# Stepwise mutation of a minibinder against an Entamoeba TLDc protein

## The starting design and its target

The starting design was a 63-residue minibinder with three helices and a short strand. It could not be placed with confidence anywhere on its target, a TLDc domain-containing protein from Entamoeba histolytica. All structures and binding effects described here were predicted, and none was measured.

Target sequence: MNKEHIIIIIEDECGNKFGGYVNEKIDKVGNGYIKDSKSFVFSLESNGRIEGMKKFDTKEPEYAFYLFNQSCGYLFSFGNGHDICVYKEDYKTKSNCTPYSFEYEGISNALCGKKYFTPKRIIVIEMK

Starting binder sequence: MRFSPRQRAGLRELLADAGFEPEIVSAVEVRLVPTPEERAESLRRYLSGPVPPSDEIARELFD

This is the structural model for those sequences.
Amino acid sequence: MNKEHIIIIIEDECGNKFGGYVNEKIDKVGNGYIKDSKSFVFSLESNGRIEGMKKFDTKEPEYAFYLFNQSCGYLFSFGNGHDICVYKEDYKTKSNCTPYSFEYEGISNALCGKKYFTPKRIIVIEMK
Amino acid sequence: MRFSPRQRAGLRELLADAGFEPEIVSAVEVRLVPTPEERAESLRRYLSGPVPPSDEIARELFD
């Protein structure tokens, strides 16, 4: 049964902790975006760039989440920029953030502080 | 790599603002060190299948 209410938390090698939330069932692999009007991305730890923790709601619900199939070099993404995009191979530093589908309220580089990041840890959580 | 009490409280606040009772059903850590194929299959299997238990991750979020 496909899971819903999924939180993904990423810690990068610089110590940023950020991620995204998908409310809707993740029922596609490599065949289109999951549409989700309740999706958001967030920052939990930004090394002081953002005071505290902050949630950034979707402004393009049609492009909330994408789960890539195994033939692709990427694992998953949030947003159409992609606002968060995680690459399979951490040593190549191709994971990236390109702000586009979420409302960042004028905060530059809200998630990882730059374009490219190296994931250190990825945690996926199913909520009730 | 443990979350601080403030980071855990912050996550609970974000979830509450989104309308959730902050109760975890399951969690998994995606391994970035294994082969890309194993990494992608692990994520796909978790998202589409039965819930595997993870006491370590639950401790990081609730303790």

Each step introduced one or two mutations into the binder. The variant was compared with the template, meaning the best design up to that point, which was initially the starting design.

## The binder's helices and connecting segments

The first step made Pro36Trp in the second helix, where the proline had no assignable partner. Predicted affinity for the variant stayed about the same. The tryptophan offered a much larger nonpolar surface, but the binder remained without a reliable placement.

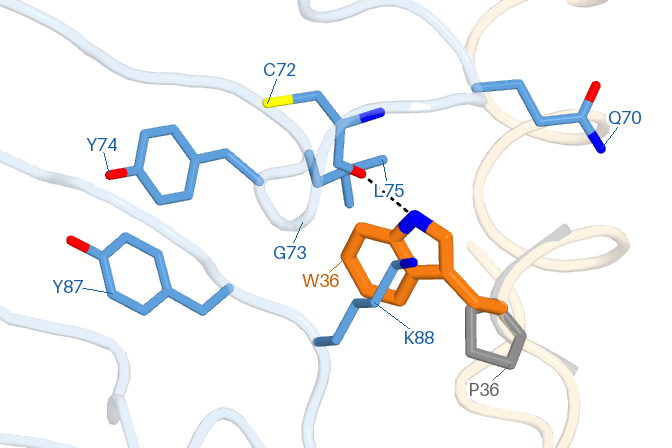
Pro36Trp, with the old side chain in gray, the new one in orange and target residues, including Gln70, Tyr74, Leu75 and Lys88, in blue. In every panel, a dashed line is a polar contact in that particular model; the text follows the consensus of the predictions, so the two can differ.

The second step combined Arg2Trp, near the amino terminus, with Glu60Asp in the third helix; neither original residue had defined contacts. Adding the pair was expected to make binding little different. Removing a positive charge and shortening an acidic side chain left the docking uncertain.

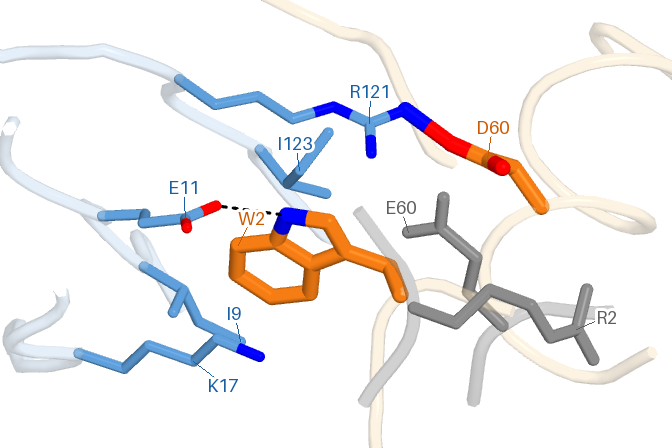
Arg2Trp and Glu60Asp, with target residues Ile9, Glu11, Lys17, Arg121 and Ile123.

Val30Trp enlarged a residue just beyond the strand, whose partners were likewise unknown. Recognition of the target was predicted to continue essentially unaltered, and no dependable contacts emerged for the indole ring.

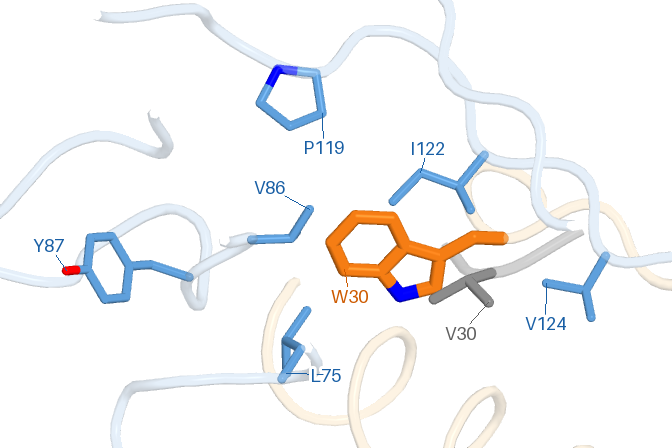
Val30Trp, with target residues including Leu75, Pro119, Ile122 and Val124.

Ala18Leu in the first helix and Glu29Phe in the strand replaced two more residues without established contacts. The computed result was no real change in binding. Both added hydrophobic bulk, yet the orientation of the binder stayed unresolved.

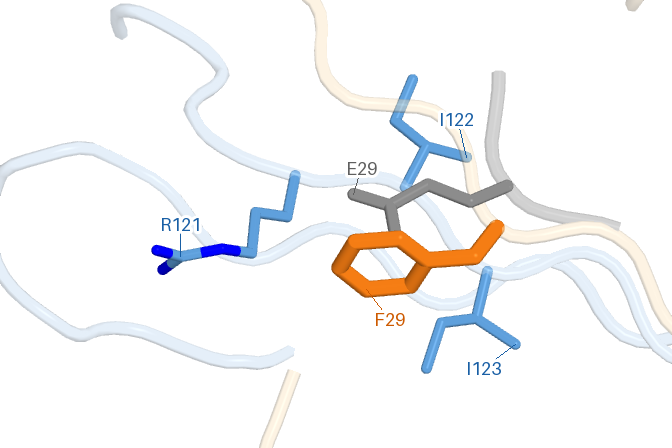
Glu29Phe, with target residues Arg121, Ile122 and Ile123.

The fifth step paired Arg6Met in the first helix with Ala40Ile in the second, again at positions with no known partners. Predicted affinity held roughly level, and neither nonpolar replacement could be located reliably against the target.

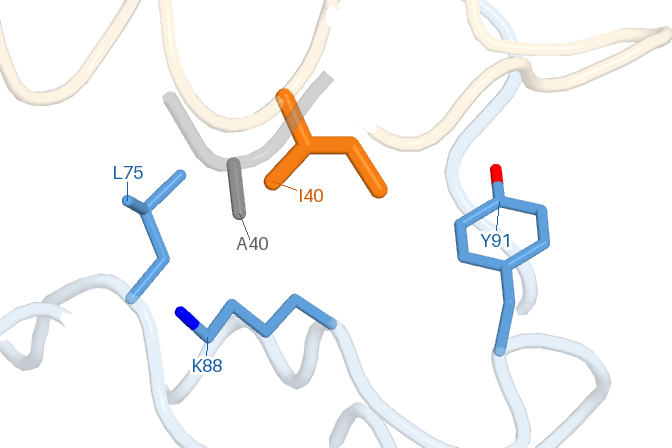
Ala40Ile in superposed binders, with target residues Leu75, Lys88 and Tyr91.

Glu37Val removed an acidic side chain of undetermined contacts from the second helix. Binding was expected to be much as before. The valine did rest against the target's Glu89, but this contact brought no evident advantage, and the mutation was not retained.

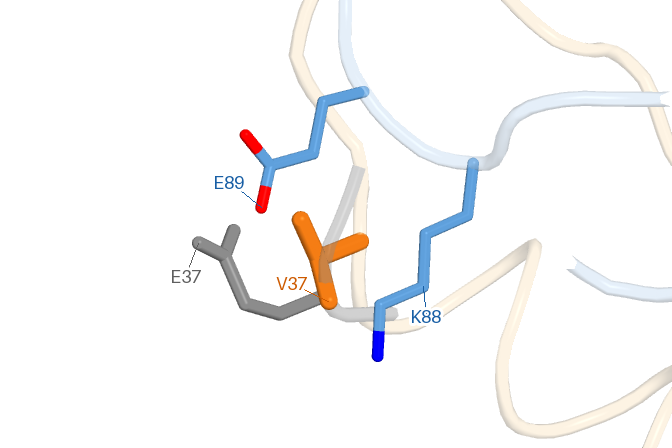
Glu37Val in superposed binders, with target residues Lys88 and Glu89.

Glu23Lys reversed a charge in the loop before the strand, while Leu43Glu placed one in the second helix; neither old residue had a settled position on the target. With both made, modelled recognition continued at about the same level, and the arrangement of the complex remained in doubt.

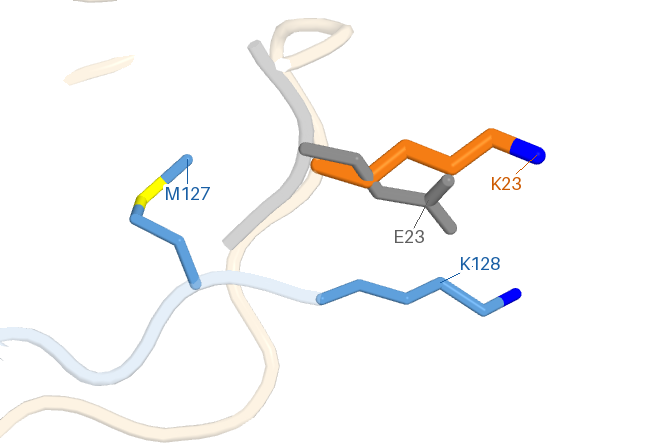
Glu23Lys, with target residues Met127 and Lys128.

The eighth step revisited Val30Trp together with Met1Glu, the partners of both original residues still being undefined. The prediction was no appreciable change in binding. As when it was tried alone, the tryptophan produced no convincing placement.

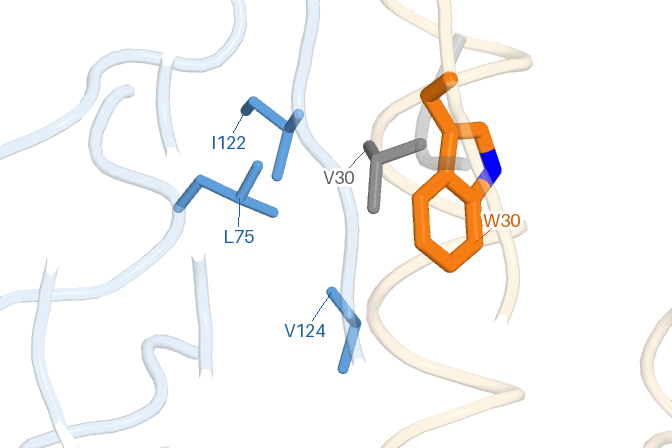
Val30Trp, with target residues Leu75, Ile122 and Val124.

## The second helix and the strand

Tyr46Phe and Ser48Asn removed a ring hydroxyl and introduced an amide in the second helix, at positions with no assigned contacts. Predicted affinity scarcely moved. The binding mode was still uncertain, so little could be inferred about either residue.

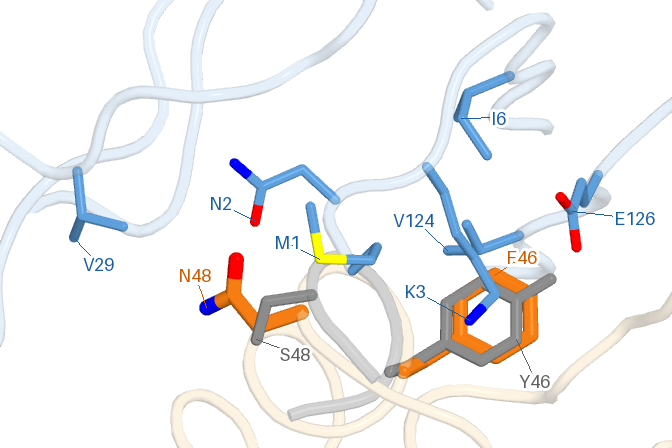
Tyr46Phe and Ser48Asn, with target residues including Met1, Lys3, Ile6 and Glu126.

Val28Ala trimmed a strand residue whose partners were also unresolved. The mutation was expected to leave binding about as it was. The alanine had no trustworthy contacts, and the starting design remained the template.

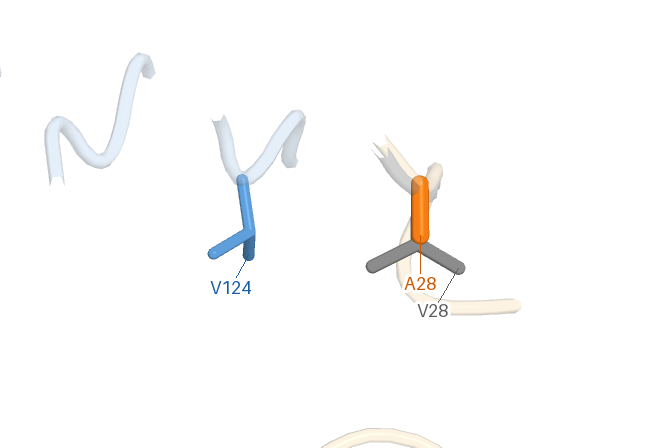
Val28Ala, with target residue Val124.

Leu47Phe exchanged a leucine of the second helix, without defined contacts, for an aromatic residue. With this mutation, recognition of the target was predicted to improve greatly. The binder now docked in a definite orientation, with Phe47 against the target's Lys3, Ile6, Ile26 and Leu67. Three aliphatic side chains and the hydrocarbon stem of a lysine make a largely nonpolar site, which the broad, rigid ring probably filled better than leucine, anchoring the helix. This variant became the template.

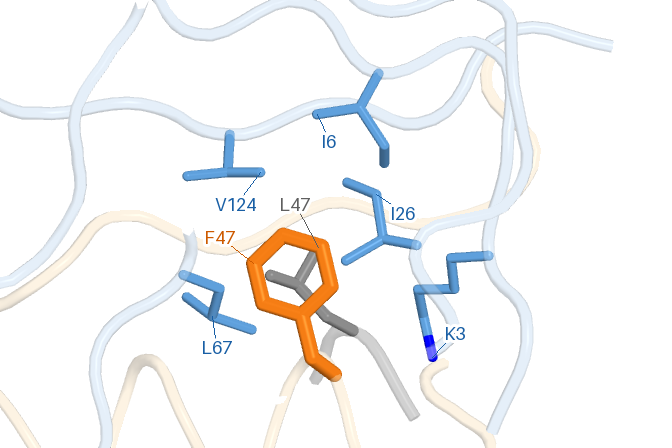
Leu47Phe, with target residues Lys3, Ile6, Ile26, Leu67 and Val124.

The twelfth step added Val30Ile and Glu41Arg. Val30 had lain against the target's Ile122 and shared a backbone hydrogen bond with it, while Glu41, in the second helix, only grazed the target's Gln70. The prediction was a better binder. Ile30 preserved both interactions with Ile122, Arg41 made fuller contact with Gln70, and the binder's Ala40 came to rest on the target's Lys88. The longer reach of arginine may have seated the helix more closely, and isoleucine may have buried a little more surface, but their contributions were not separated. Both joined Phe47 in the template.

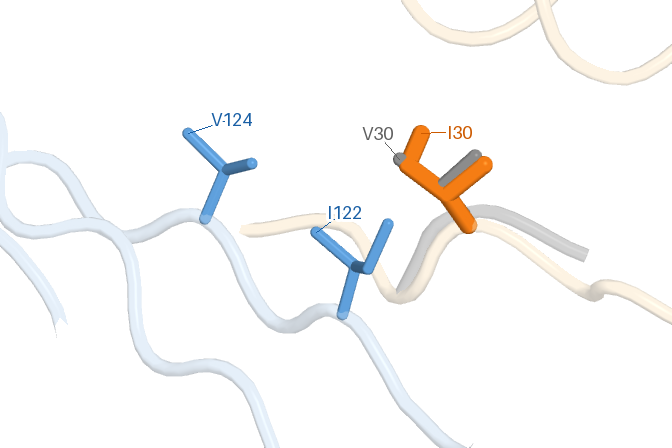
Val30Ile, with target residues Ile122 and Val124.

Glu23Lys was next combined with Val25Arg in the strand. Glu23 and Val25 had formed backbone hydrogen bonds with the target's Lys128 and Glu126, respectively; both touched Lys128, and the valine also touched Glu126. Predicted affinity stayed about the same. These contacts persisted and Arg25 added a salt bridge to Glu126, while the binder's Met1 lost its backbone hydrogen bond to the target's Arg121. Gain and loss may have cancelled, or this stretch may have depended mostly on main-chain pairing. The template was unchanged.

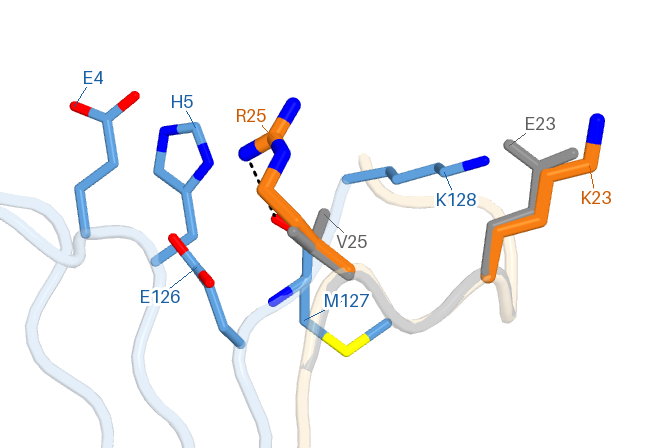
Val25Arg and Glu23Lys, with target residues including His5, Glu126 and Lys128.

## Packing by the helices and loops

Leu61Val shortened a residue of the third helix that had touched the target's Ile9 and Ile125. The mutation was expected to make binding much weaker, and it was discarded. Val61 still reached Ile125 but no longer met Ile9, and the binder's Tyr46 lost contact with the target's Ile6. Hydrophobic character alone was apparently insufficient, since the length of leucine seemed necessary to span both isoleucines.

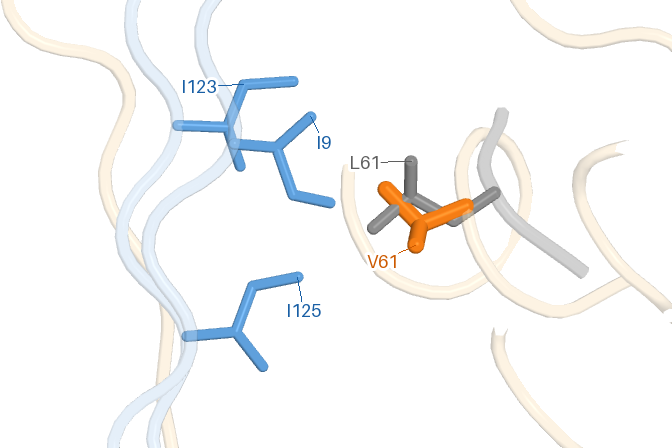
Leu61Val, with target residues Ile9, Ile123 and Ile125.

Leu32Tyr and Pro50Phe altered two loops. Leu32 had rested on the target's Pro119 and Lys120, and Pro50 on the target's Met1. With both mutations, recognition was predicted to deteriorate sharply. Tyr32 kept the old partners, reached the target's Glu89 and Ile122, and formed hydrogen bonds with the target backbone at Tyr87 and Lys120, whereas Phe50 found no consistent partner. The binder's Arg44 gained contacts with the target's Phe68 and Asn69, but its Ala40 and Arg41 left the target's Gln70, and its Glu29 left the target's Ile123. The bulkier residues may have shifted the binder on the surface, although this step could not apportion the effect. Neither was kept.

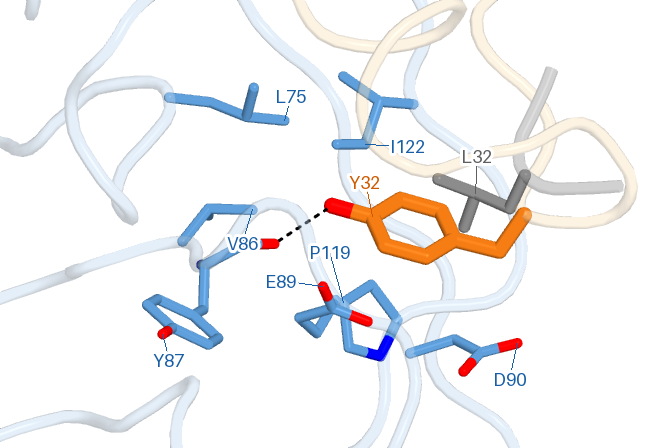
Leu32Tyr, with target residues including Tyr87, Glu89, Pro119 and Ile122.

The sixteenth step paired Leu14Met with Leu32Phe. Leu14, in the first helix, had contacted the target's Phe40, Phe42 and Met53, while Leu32 sat as before. The computed result was a far worse binder, and the template stood. Met14 additionally reached the target's Ile7, while Phe32 added contact with the target's Ile122 and a backbone hydrogen bond with its Lys120. The binder's Arg2 formed a salt bridge to the target's Glu11 but approached the similarly charged Lys120. Meanwhile, the binder's Ile30 lost its packing against Ile122, its Glu29 shifted from the target's Ile123 to Arg121, and its Met1 lost the hydrogen bond to that arginine. The local gains seemed to come at the expense of the fit around the strand.

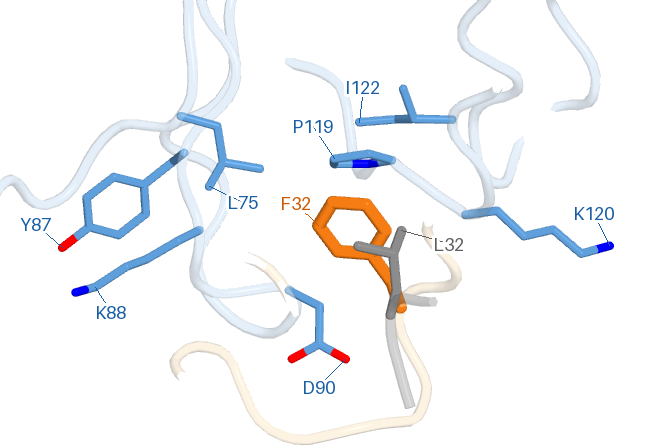
Leu32Phe, with target residues including Tyr87, Pro119, Lys120 and Ile122.

Glu13Ile and Phe47His followed. Glu13, in the first helix, had touched the target's Met53, and Phe47 had occupied the site formed by the target's Lys3, Ile6, Ile26 and Leu67. Predicted affinity fell steeply, and the pair was dropped. The binder could no longer be placed reliably. Given the earlier effect of Leu47Phe, the smaller, more polar histidine was the likelier cause, though a contribution from Glu13Ile could not be excluded.

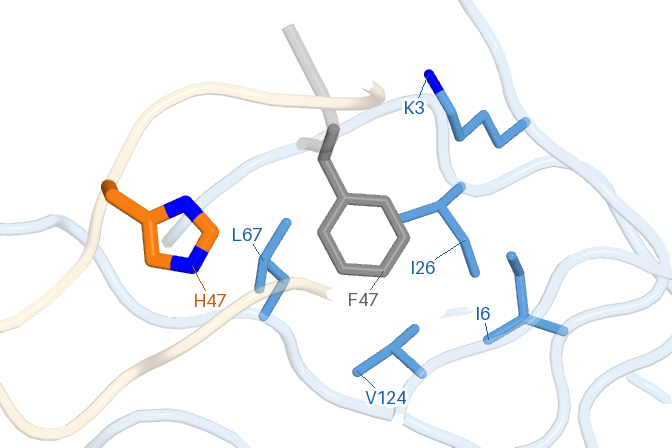
Phe47His in superposed binders, with target residues Lys3, Ile6, Ile26, Leu67 and Val124.

Leu32Phe was then made alone, replacing the leucine that lay on the target's Pro119 and Lys120. It was expected to make binding far weaker and was not carried forward. Phe32 again gained the target's Ile122 and the backbone bond with Lys120. However, the binder's Met1, Glu29 and Ala40 lost their respective contacts with the target's Arg121, Ile123 and Lys88, and its Arg2, though bridged to the target's Glu11, lay close to the positive Lys120 and Arg121. The ring was thus sufficient for a large predicted loss without Leu14Met, probably because accommodating it disturbed the surrounding interface.

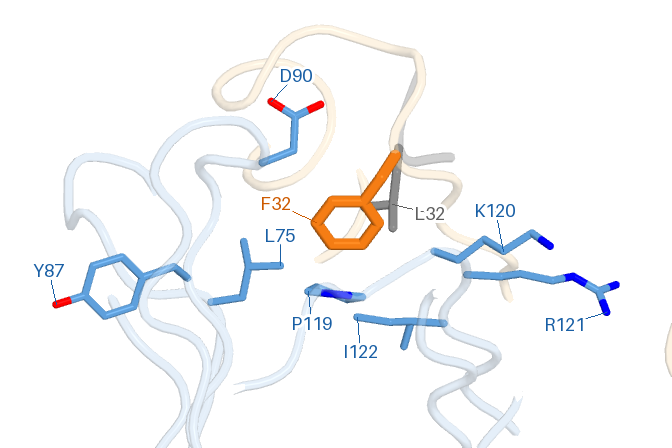
Leu32Phe, with target residues including Pro119, Lys120, Arg121 and Ile122.

Phe20Leu replaced a loop aromatic that had touched the target's His5, Tyr21, Met127 and Lys128. Recognition was predicted to continue largely unaltered. Leu20 retained all but Lys128, and the binder's Ile24 and Phe62 both gained contact with Met127, perhaps compensating for the smaller side chain. The template kept its phenylalanine.

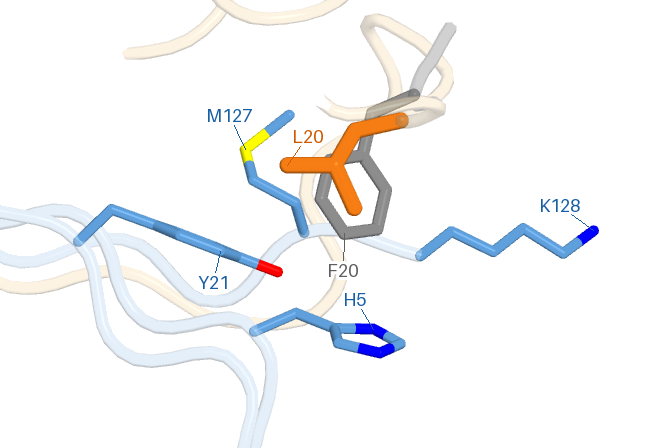
Phe20Leu, with target residues His5, Tyr21, Met127 and Lys128.

## The interface as a whole

The best design carried Val30Ile, Glu41Arg and Leu47Phe. It was predicted to bind far better than the starting design, through a confidently modelled interface.

Final binder sequence: MRFSPRQRAGLRELLADAGFEPEIVSAVEIRLVPTPEERARSLRRYFSGPVPPSDEIARELFD

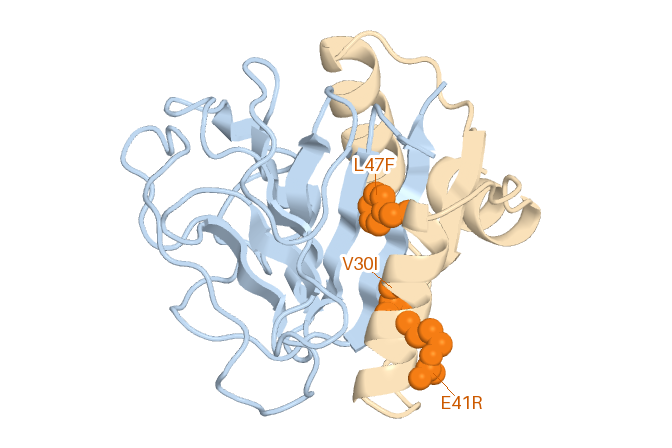
The final complex, with the target in pale blue, the binder in pale orange and the side chains that differ from the start as orange spheres.

The predictions favored a binder that paired its backbone with the target's carboxy-terminal strand and tail, from Ile122 to Lys128, and supported that pairing with well-fitted nonpolar side chains. The clearest preferences were phenylalanine at binder position 47, against the target's Ile6, Ile26 and Leu67; leucine at 61, spanning the target's Ile9 and Ile125; and leucine at 32, beside the target's Pro119. Isoleucine at 30 and arginine at 41 were favored as a pair. Position 20 accepted leucine as well as phenylalanine, and positions 23 and 25 together tolerated basic residues. Mutations that appeared neutral before the binder had a definite placement said little about tolerance in this interface.

The predictions argued against shortening residue 61, placing an aromatic ring at 32 and, less certainly, introducing a polar ring at 47. Additional contacts at a mutated residue were a poor guide on their own, and the favored side chains were those that fitted their sites while leaving the neighboring interactions in place.